Scientist: What surface does this minibinder cover on its target, an alpha/beta fold hydrolase from Solibacillus?

The target sequence is: MIYFDEYGDRNKPTILLLHGASAVDTFTQQYQLLHNYHLIVPHLYGAGESVAVTYDPHKLKQEILELVKSLNKPSIRIMGHSIGAQLAVMLVAENPELFSRAVFLSAWVHPNEKTIRMYCKTASVTFKLLRYKWVVKLQAKYWNYTKKQSDYMADYARKLTVENYQAFFKATMNIKDYPEFYDVTIPMLAICGQRESKEIKSSLELLGQNACCKTMVLPKAGHDFPMRCASGLNPILESFFDETIK

The starting binder is: GRKFEYAGLSPGEQVANLRALRQSFADLGRKFRRLQESGEMPGDDEEIAQIQEIVDIFDDLIDVVANSNDADRDESLVFRIFEVINQRILPI

Predicted structure:
Amino acid sequence: MIYFDEYGDRNKPTILLLHGASAVDTFTQQYQLLHNYHLIVPHLYGAGESVAVTYDPHKLKQEILELVKSLNKPSIRIMGHSIGAQLAVMLVAENPELFSRAVFLSAWVHPNEKTIRMYCKTASVTFKLLRYKWVVKLQAKYWNYTKKQSDYMADYARKLTVENYQAFFKATMNIKDYPEFYDVTIPMLAICGQRESKEIKSSLELLGQNACCKTMVLPKAGHDFPMRCASGLNPILESFFDETIK
Amino acid sequence: GRKFEYAGLSPGEQVANLRALRQSFADLGRKFRRLQESGEMPGDDEEIAQIQEIVDIFDDLIDVVANSNDADRDESLVFRIFEVINQRILPI
């Protein structure tokens, strides 16, 4: 079974939280807000306790699906950020009966070969920053992580290879392969930041073609808005998961 | 304070490491400019400008490390690099 963190009382409604690439603590600013829920945070391939496993979304979604079914609940809530949002789209599209509400934060769902090559080149350069422990610790501070989370991030960053870092981009899903997403009728909410790339903004529009998927653009927010813009994000999430937004 | 952990490195060695990082981003920007001119880059002028912004911030950081002990200014400059990188350059 995939390694996962677990928070809250198992008897409360469950939210499955799918983090961004290499960032198991993506939702650290949302845990207190979601205290009335049971939270499950699997460590996606290429991150945390799964850092040595090359990202493969098809194997990963099978392991996550097994985890969800093992909870023995009629349905659960799901939220994903970035690479985790891609995975959430895939899971909901193929298994709508298992989920009651879904949130997709900064999903990139329509890649092409030129865009993937561009991001792999950028990744090979930005990856060099991860080799400096002080850089990783300042990144953790910038994301408002605790000392324990900062130390954990620094320790696992030494284990990440450039090949496994680039694998996130090479394995990006394409929503064209999931036409069943457009038949899903559970309430869904897709959000991106105002300052994000055209790739993320165009992906938001594609998700919004499902009539049950509301879209929002969060003002002044960048790709890391769960960590950096929690004051704007958290009330929206609370209202949506508490079923006060339709 | 919050001095950077450059353990075992002289100020000159720290500057050399920062210059190597700065040069890697500058080379990336030039490569993307050439790919844009050939029609092979899918991004736009804003992506290239953001890479140049990172390079400019590295120049400021190198100057601070070379000429001062202001750890708070060092931290602020690194946060600006993260703002650019985490905003739109890598959508994962």
């Amino acid at each position: 079974m995939i390694y996962f963190d677990e928070y809250g009382d198992r008897n409360k409604p469950t939210i499955l939280l799918l983090h961004g690439a290499s960032a198991v603590d993506t939702f650290t600013q949302q845990y207190q807000l979601l205290h009335n829920y049971h939270l499950i945070v699997p460590h996606l391939y290429g991150a945390g306790e799964s850092v040595a496993v090359t990202y493969d979304p098809h194997k990963l979604k099978q392991e996550i699906l097994e985890l969800v079914k093992s909870l023995n609940k009629p349905s659960i809530r799901i939220m994903g950020h970035s690479i985790g949002a891609q995975l959430a789209v895939m899971l909901v599209a193929e298994n709508p009966e298992l989920f009651s509400r879904a949130v997709f934060l900064s999903a990139w769902v329509h890649p092409n070969e030129k865009t993937i090559r561009m991001y792999c080149k950028t990744a090979s350069v930005t990856f060099k920053l991860l080799r400096y422990k002080w850089v990783v610790k300042l990144q953790a501070k910038y994301w408002n992580y605790t000392k324990k989370q900062s130390d954990y991030m620094a320790d696992y960053a030494r284990k990440l290879t450039v090949e496994n870092y680039q694998a996130f981009f090479k394995a990006t899903m394409n929503i064209k392969d999931y036409p069943e997403f457009y038949d899903v009728t559970i309430p869904m909410l897709a959000i991106c930041g105002q300052r994000e790339s055209k790739e993320i903004k165009s992906s938001l529009e594609l998700l919004g073609q499902n009539a049950c998927c509301k879209t929002m653009v969060l003002p002044k927010a960048g790709h890391d808005f769960p960590m950096r813009c929690a004051s704007g994000l958290n009330p929206i999430l609370e209202s949506f998961f508490d079923e006060t937004i339709k | 304070g919050r001095k950077f952990e450059y353990a075992g490195l002289s100020p000159g060695e720290q500057v050399a490491n920062l210059r190597a990082l700065r040069q890697s981003f500058a080379d990336l920007g030039r490569k993307f400019r050439r790919l844009q001119e050939s029609g092979e880059m899918p991004g736009d002028d804003e992506e290239i400008a953001q890479i140049q912004e990172i390079v400019d911030i590295f120049d400021d950081l190198i100057d601070v490390v070379a000429n001062s002990n202001d750890a708070d200014r060092d931290e602020s400059l690194v946060f600006r690099i993260f703002e650019v990188i985490n905003q739109r350059i890598l959508p994962i």

Colleague: It covers a helical surface where hydrophobic side chains lie among lysines, along with neighbouring loops. Binder helix 1 follows the target from M118 to W134, helix 3 crosses target L138 and Y142, and the tail reaches target W108, F168 and F169. All structures and outcomes here are computed predictions, not measurements.

Scientist: What does a step combining F25→N and I92→M do?

Colleague: It ranks far worse than the parent sequence, meaning the best design so far. Binder F25 lies against target V125, T126 and L129, and binder I92 against target A21, F168 and F169. The variant cannot be placed reliably. Polar asparagine may suit that largely hydrophobic patch poorly, but the two effects cannot be separated.

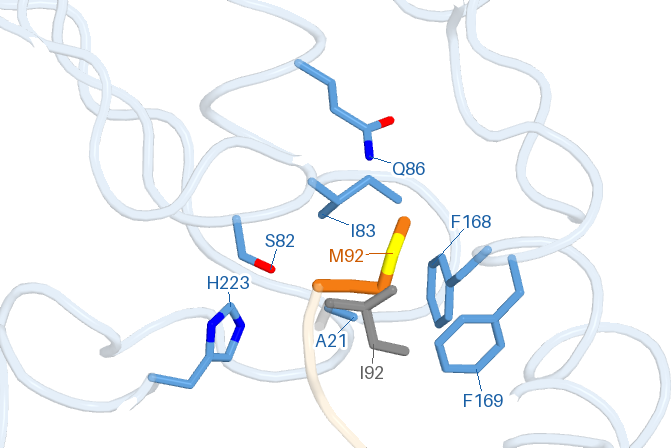
I92→M near target A21, F168 and F169, with the old side chain gray, the new one orange and target residues blue. Each close-up shows one of several predicted models, with close polar atoms joined by dashes; some don't hold up in repeat predictions, and the text doesn't count them.

Scientist: And E75→Q, in helix 3?

Colleague: That also ranks far worse. Binder E75 touches target L138 and forms a salt bridge with K141, whereas the variant has no dependable pose. Glutamine is similar in size but neutral, which suggests the charge matters.

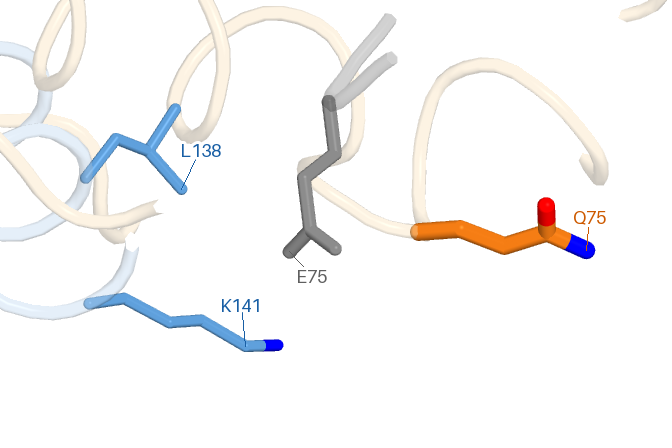
E75→Q laid onto the earlier pose, beside target L138 and K141.

Scientist: How does S24→E fare in helix 1?

Colleague: The ranking is about the same, so serine stays. A hydrogen bond to target K128 becomes a salt bridge, perhaps too exposed to water to add much.

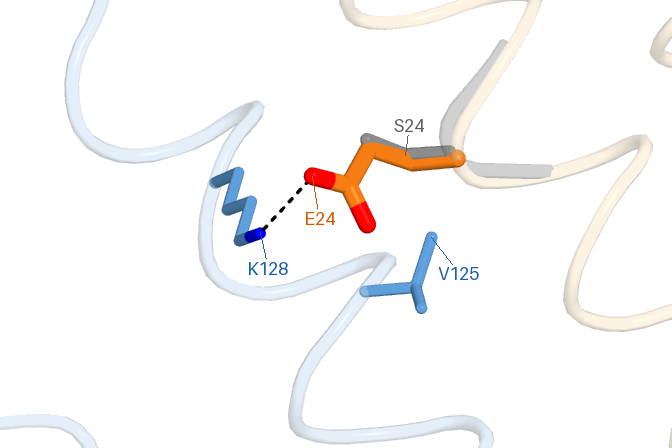
S24→E beside target V125 and K128.

Scientist: What about L28→H with E75→K?

Colleague: The pair ranks far worse. Binder L28 normally nestles against target K121, T122 and V125, but no trustworthy arrangement emerges for the variant. Histidine brings polarity to that site, and lysine could repel target K141. Either may contribute.

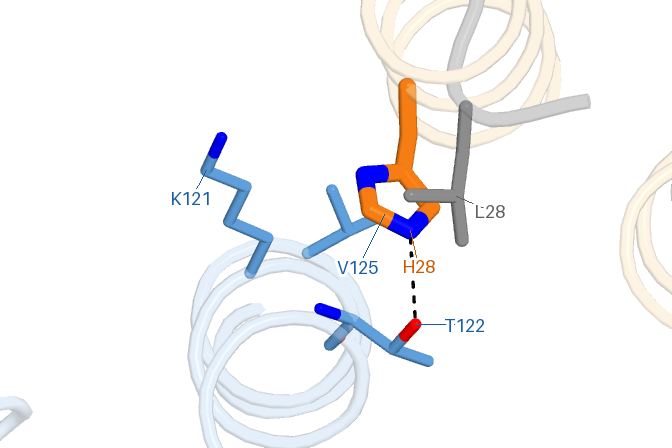
L28→H among target K121, T122 and V125.

Scientist: And V78→I, in helix 3?

Colleague: It ranks worse. Valine meets target L138, and isoleucine reaches W134 as well. The added contact doesn't explain the drop, though crowding is possible.

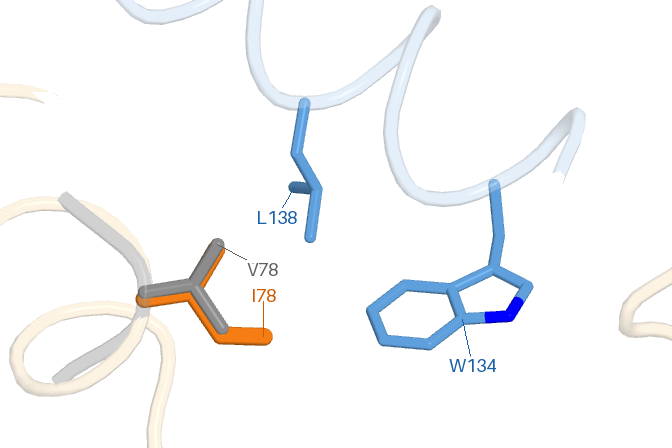
V78→I beside target W134 and L138.

Scientist: What happens with I92→K at the tail's tip?

Colleague: This step ranks far worse. Lysine leaves the isoleucine's site for target W143, and the binder loses contacts with target R195, S197 and I200. A charge is probably hard to bury beside the target's phenylalanines.

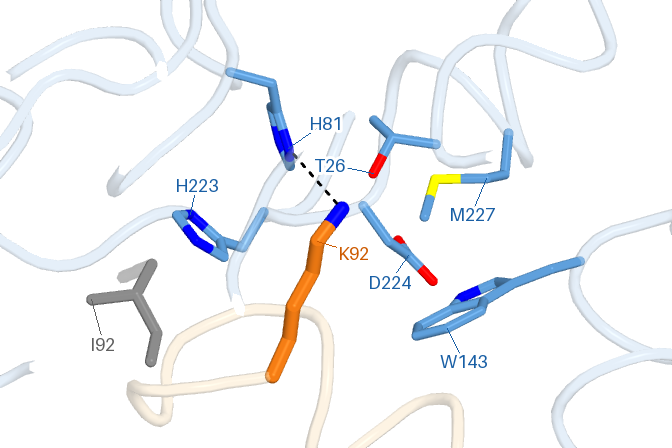
I92→K near target W143, H223 and D224, with the old binder laid onto the new pose.

Scientist: How about E47→I, in helix 2?

Colleague: It ranks far better and becomes the parent sequence. Glutamate has no lasting target contact, while isoleucine rests against target M118, plausibly extending the hydrophobic cover from binder F32 and M41. Elsewhere, contacts form with target K121 and I83, and others with R195 and E196 go.

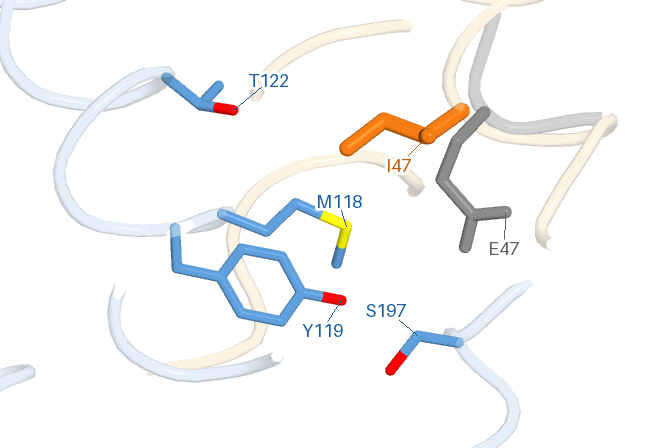
E47→I near target M118, Y119 and T122.

Scientist: What does I89→M do in helix 3?

Colleague: The design ranks far worse. Isoleucine sits against target T122, but the variant adopts a different pose, with methionine by target W143, G222, H223 and D224.

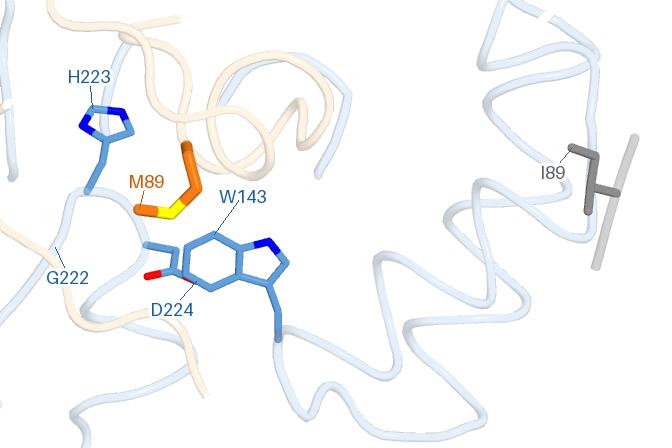
I89→M near target W143, G222, H223 and D224, with the old binder laid onto the new pose.

Scientist: And K31→E together with I89→M?

Colleague: Together they rank better, and both enter the parent sequence. In helix 1, binder K31 only grazes target K121, a like charge, whereas E31 forms a salt bridge with it. Binder M89 now stays on target T122, and binder Q87 gains a hydrogen bond to target Y142. Only K31→E distinguishes this from the previous step, so the charge reversal seems to steady the pose. Whether methionine adds anything is unknown.

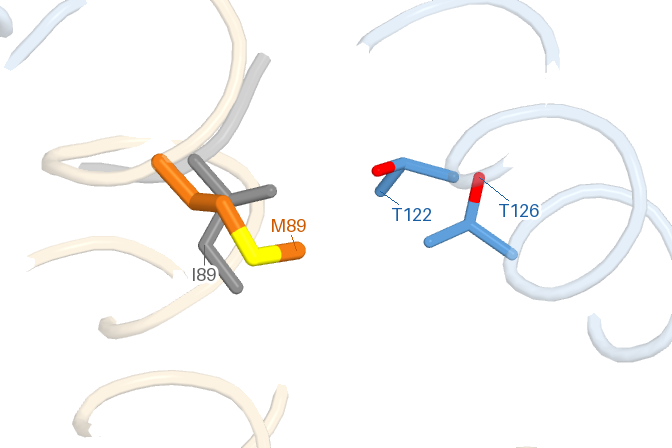
I89→M beside target T122 and T126.

Scientist: What comes of F82→L, in helix 3?

Colleague: The rank hardly moves, and phenylalanine stays. Its ring touches target V135, L138, Q139 and Y142, while leucine keeps only Q139. A new hydrogen bond from binder Q87 to target D224 may compensate.

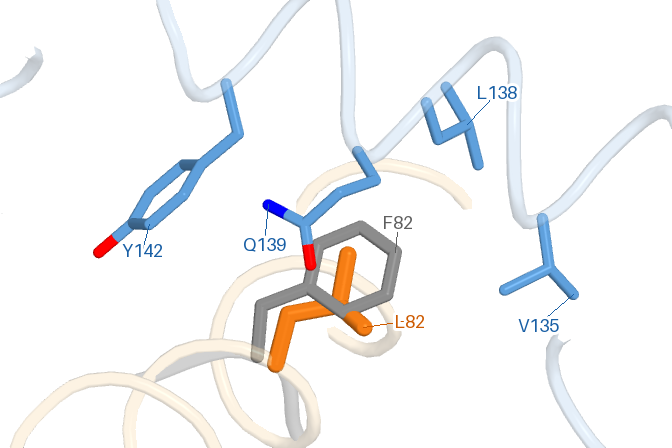
F82→L among target V135, L138, Q139 and Y142.

Scientist: And N17→E, in helix 1?

Colleague: It ranks about level and isn't kept. Both side chains lean on target Y132, and the new charge gains no partner.

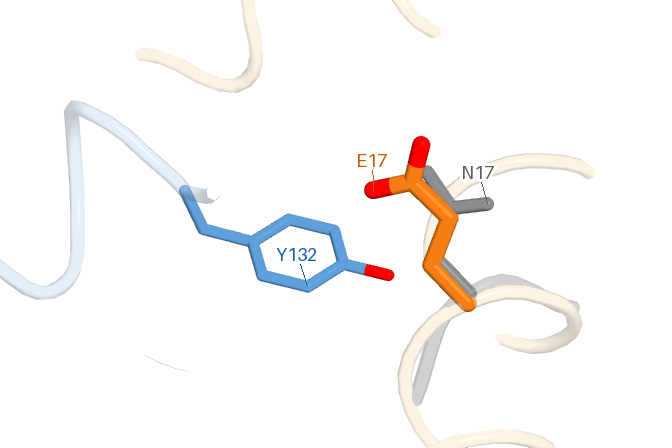
N17→E beside target Y132.

Scientist: What about D74→V, in helix 3?

Colleague: That ranks better and joins the parent sequence. Aspartate has no stable target contact, and valine just brushes target W134. Binder G39 gains a backbone hydrogen bond to target K114, while binder F25 loses target L129. Removing a charge near tryptophan may help, but the contacts offer no clear explanation.

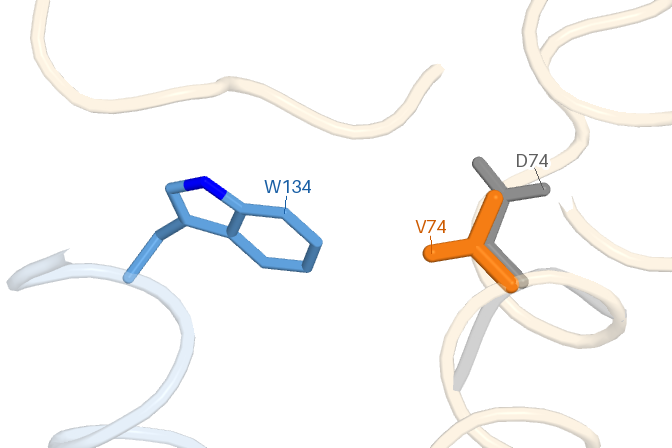
D74→V near target W134.

Scientist: How does Q87→E do, further along that helix?

Colleague: There is little change in rank, so glutamine remains. Glutamate keeps the hydrogen bonds to target Y142 and H223 and adds salt bridges to R195 and R228. It also sits close to the target's negative D224, which may cancel the gain.

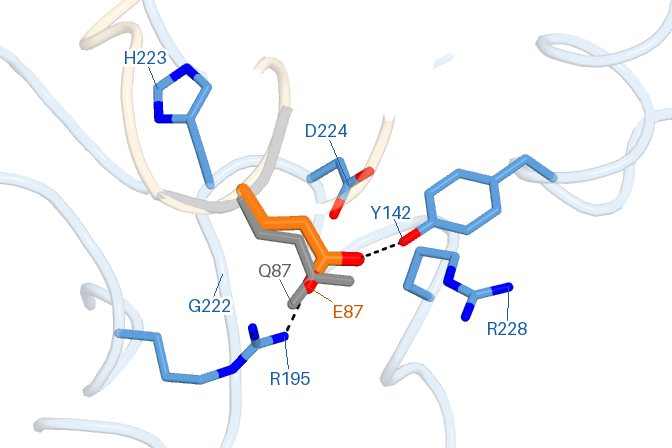
Q87→E among target Y142, R195, D224 and R228.

Scientist: And F82→S with R88→T?

Colleague: They rank about the same as the parent sequence, and neither is kept. Serine trades the ring's packing for a hydrogen bond to target Q139, and threonine touches target R195 as arginine does. Binder Q87 again gains a hydrogen bond to target D224.

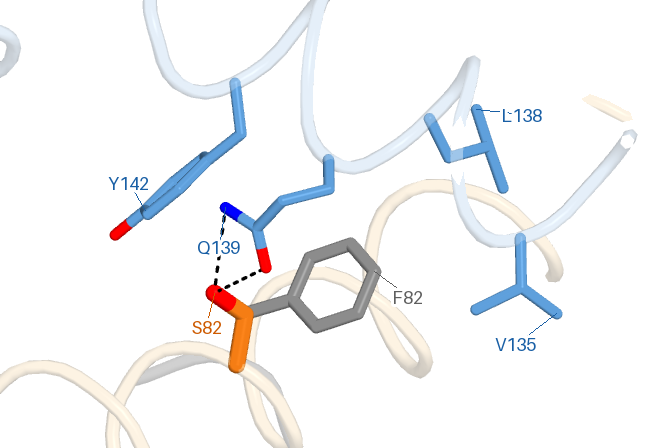
F82→S among target V135, L138, Q139 and Y142.

Scientist: What about F79→D with Q87→E?

Colleague: This step comes out roughly even, leaving the parent sequence unchanged. Binder F79, in helix 3, covers target L138, K141 and Y142, while aspartate retains only Y142. Binder E87 makes the same salt bridges as before. Since Q87→E alone is neutral, the ring appears dispensable in this setting.

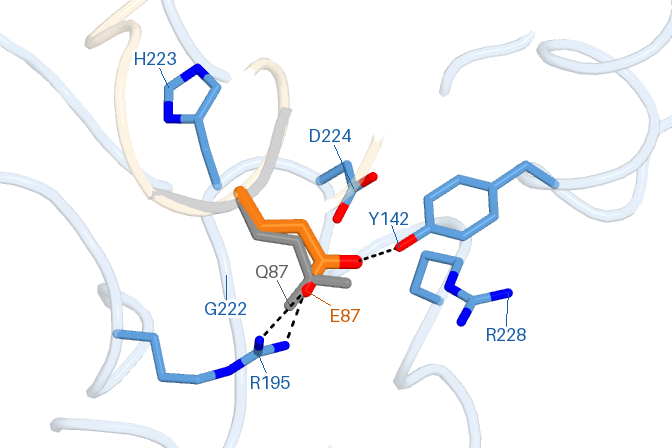
Q87→E with target Y142, R195, H223, D224 and R228.

Scientist: And I92→V?

Colleague: It ranks much the same, and isoleucine stays. Both touch target I83, W108, F168 and F169, so a slightly smaller branched hydrophobe seems sufficient.

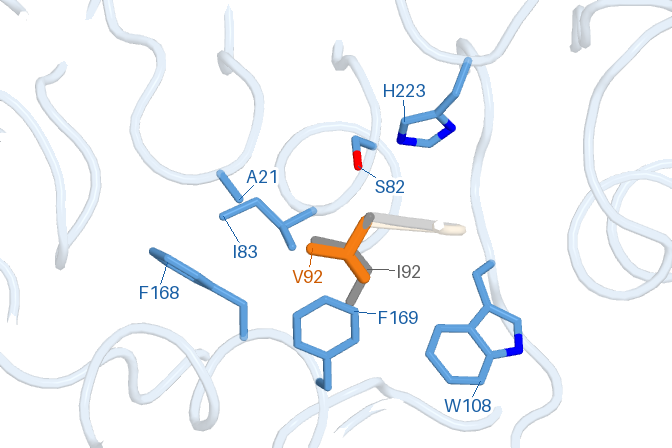
I92→V among target I83, W108, F168 and F169.

Scientist: Which design ranks best overall?

Colleague: The one carrying K31→E, E47→I, D74→V and I89→M. It ranks far better than the start, and its interface is predicted with confidence.

Its sequence is: GRKFEYAGLSPGEQVANLRALRQSFADLGREFRRLQESGEMPGDDEIIAQIQEIVDIFDDLIDVVANSNDADRVESLVFRIFEVINQRMLPI

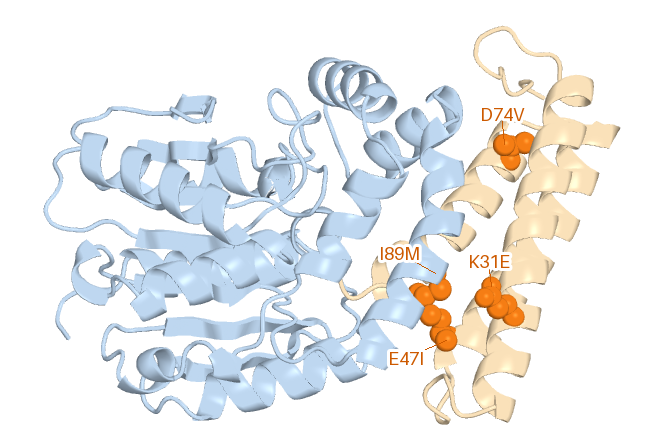
The whole final complex, with the target pale blue, the binder pale orange and side chains that differ from the start as orange spheres.

Scientist: So what does this target want from a binder?

Colleague: The predictions favor hydrophobic cover, with acidic side chains facing particular lysines. That means isoleucine at binder position 47 against target M118, valine at binder 74, and glutamates at binder 31 and 75 opposite target K121 and K141. Binder 92 suits isoleucine or valine in the target's aromatic pocket. Binder F25 and L28 look worth keeping, though each is changed only alongside another edit. Binder positions 17, 24, 79, 82, 87 and 88 tolerate the substitutions tried, and extra salt bridges there bring no clear gain.

In the binder, the predictions argue against losing the negative charge at 75, placing lysine at 92, enlarging V78 to isoleucine, or using M89 while 31 is still lysine.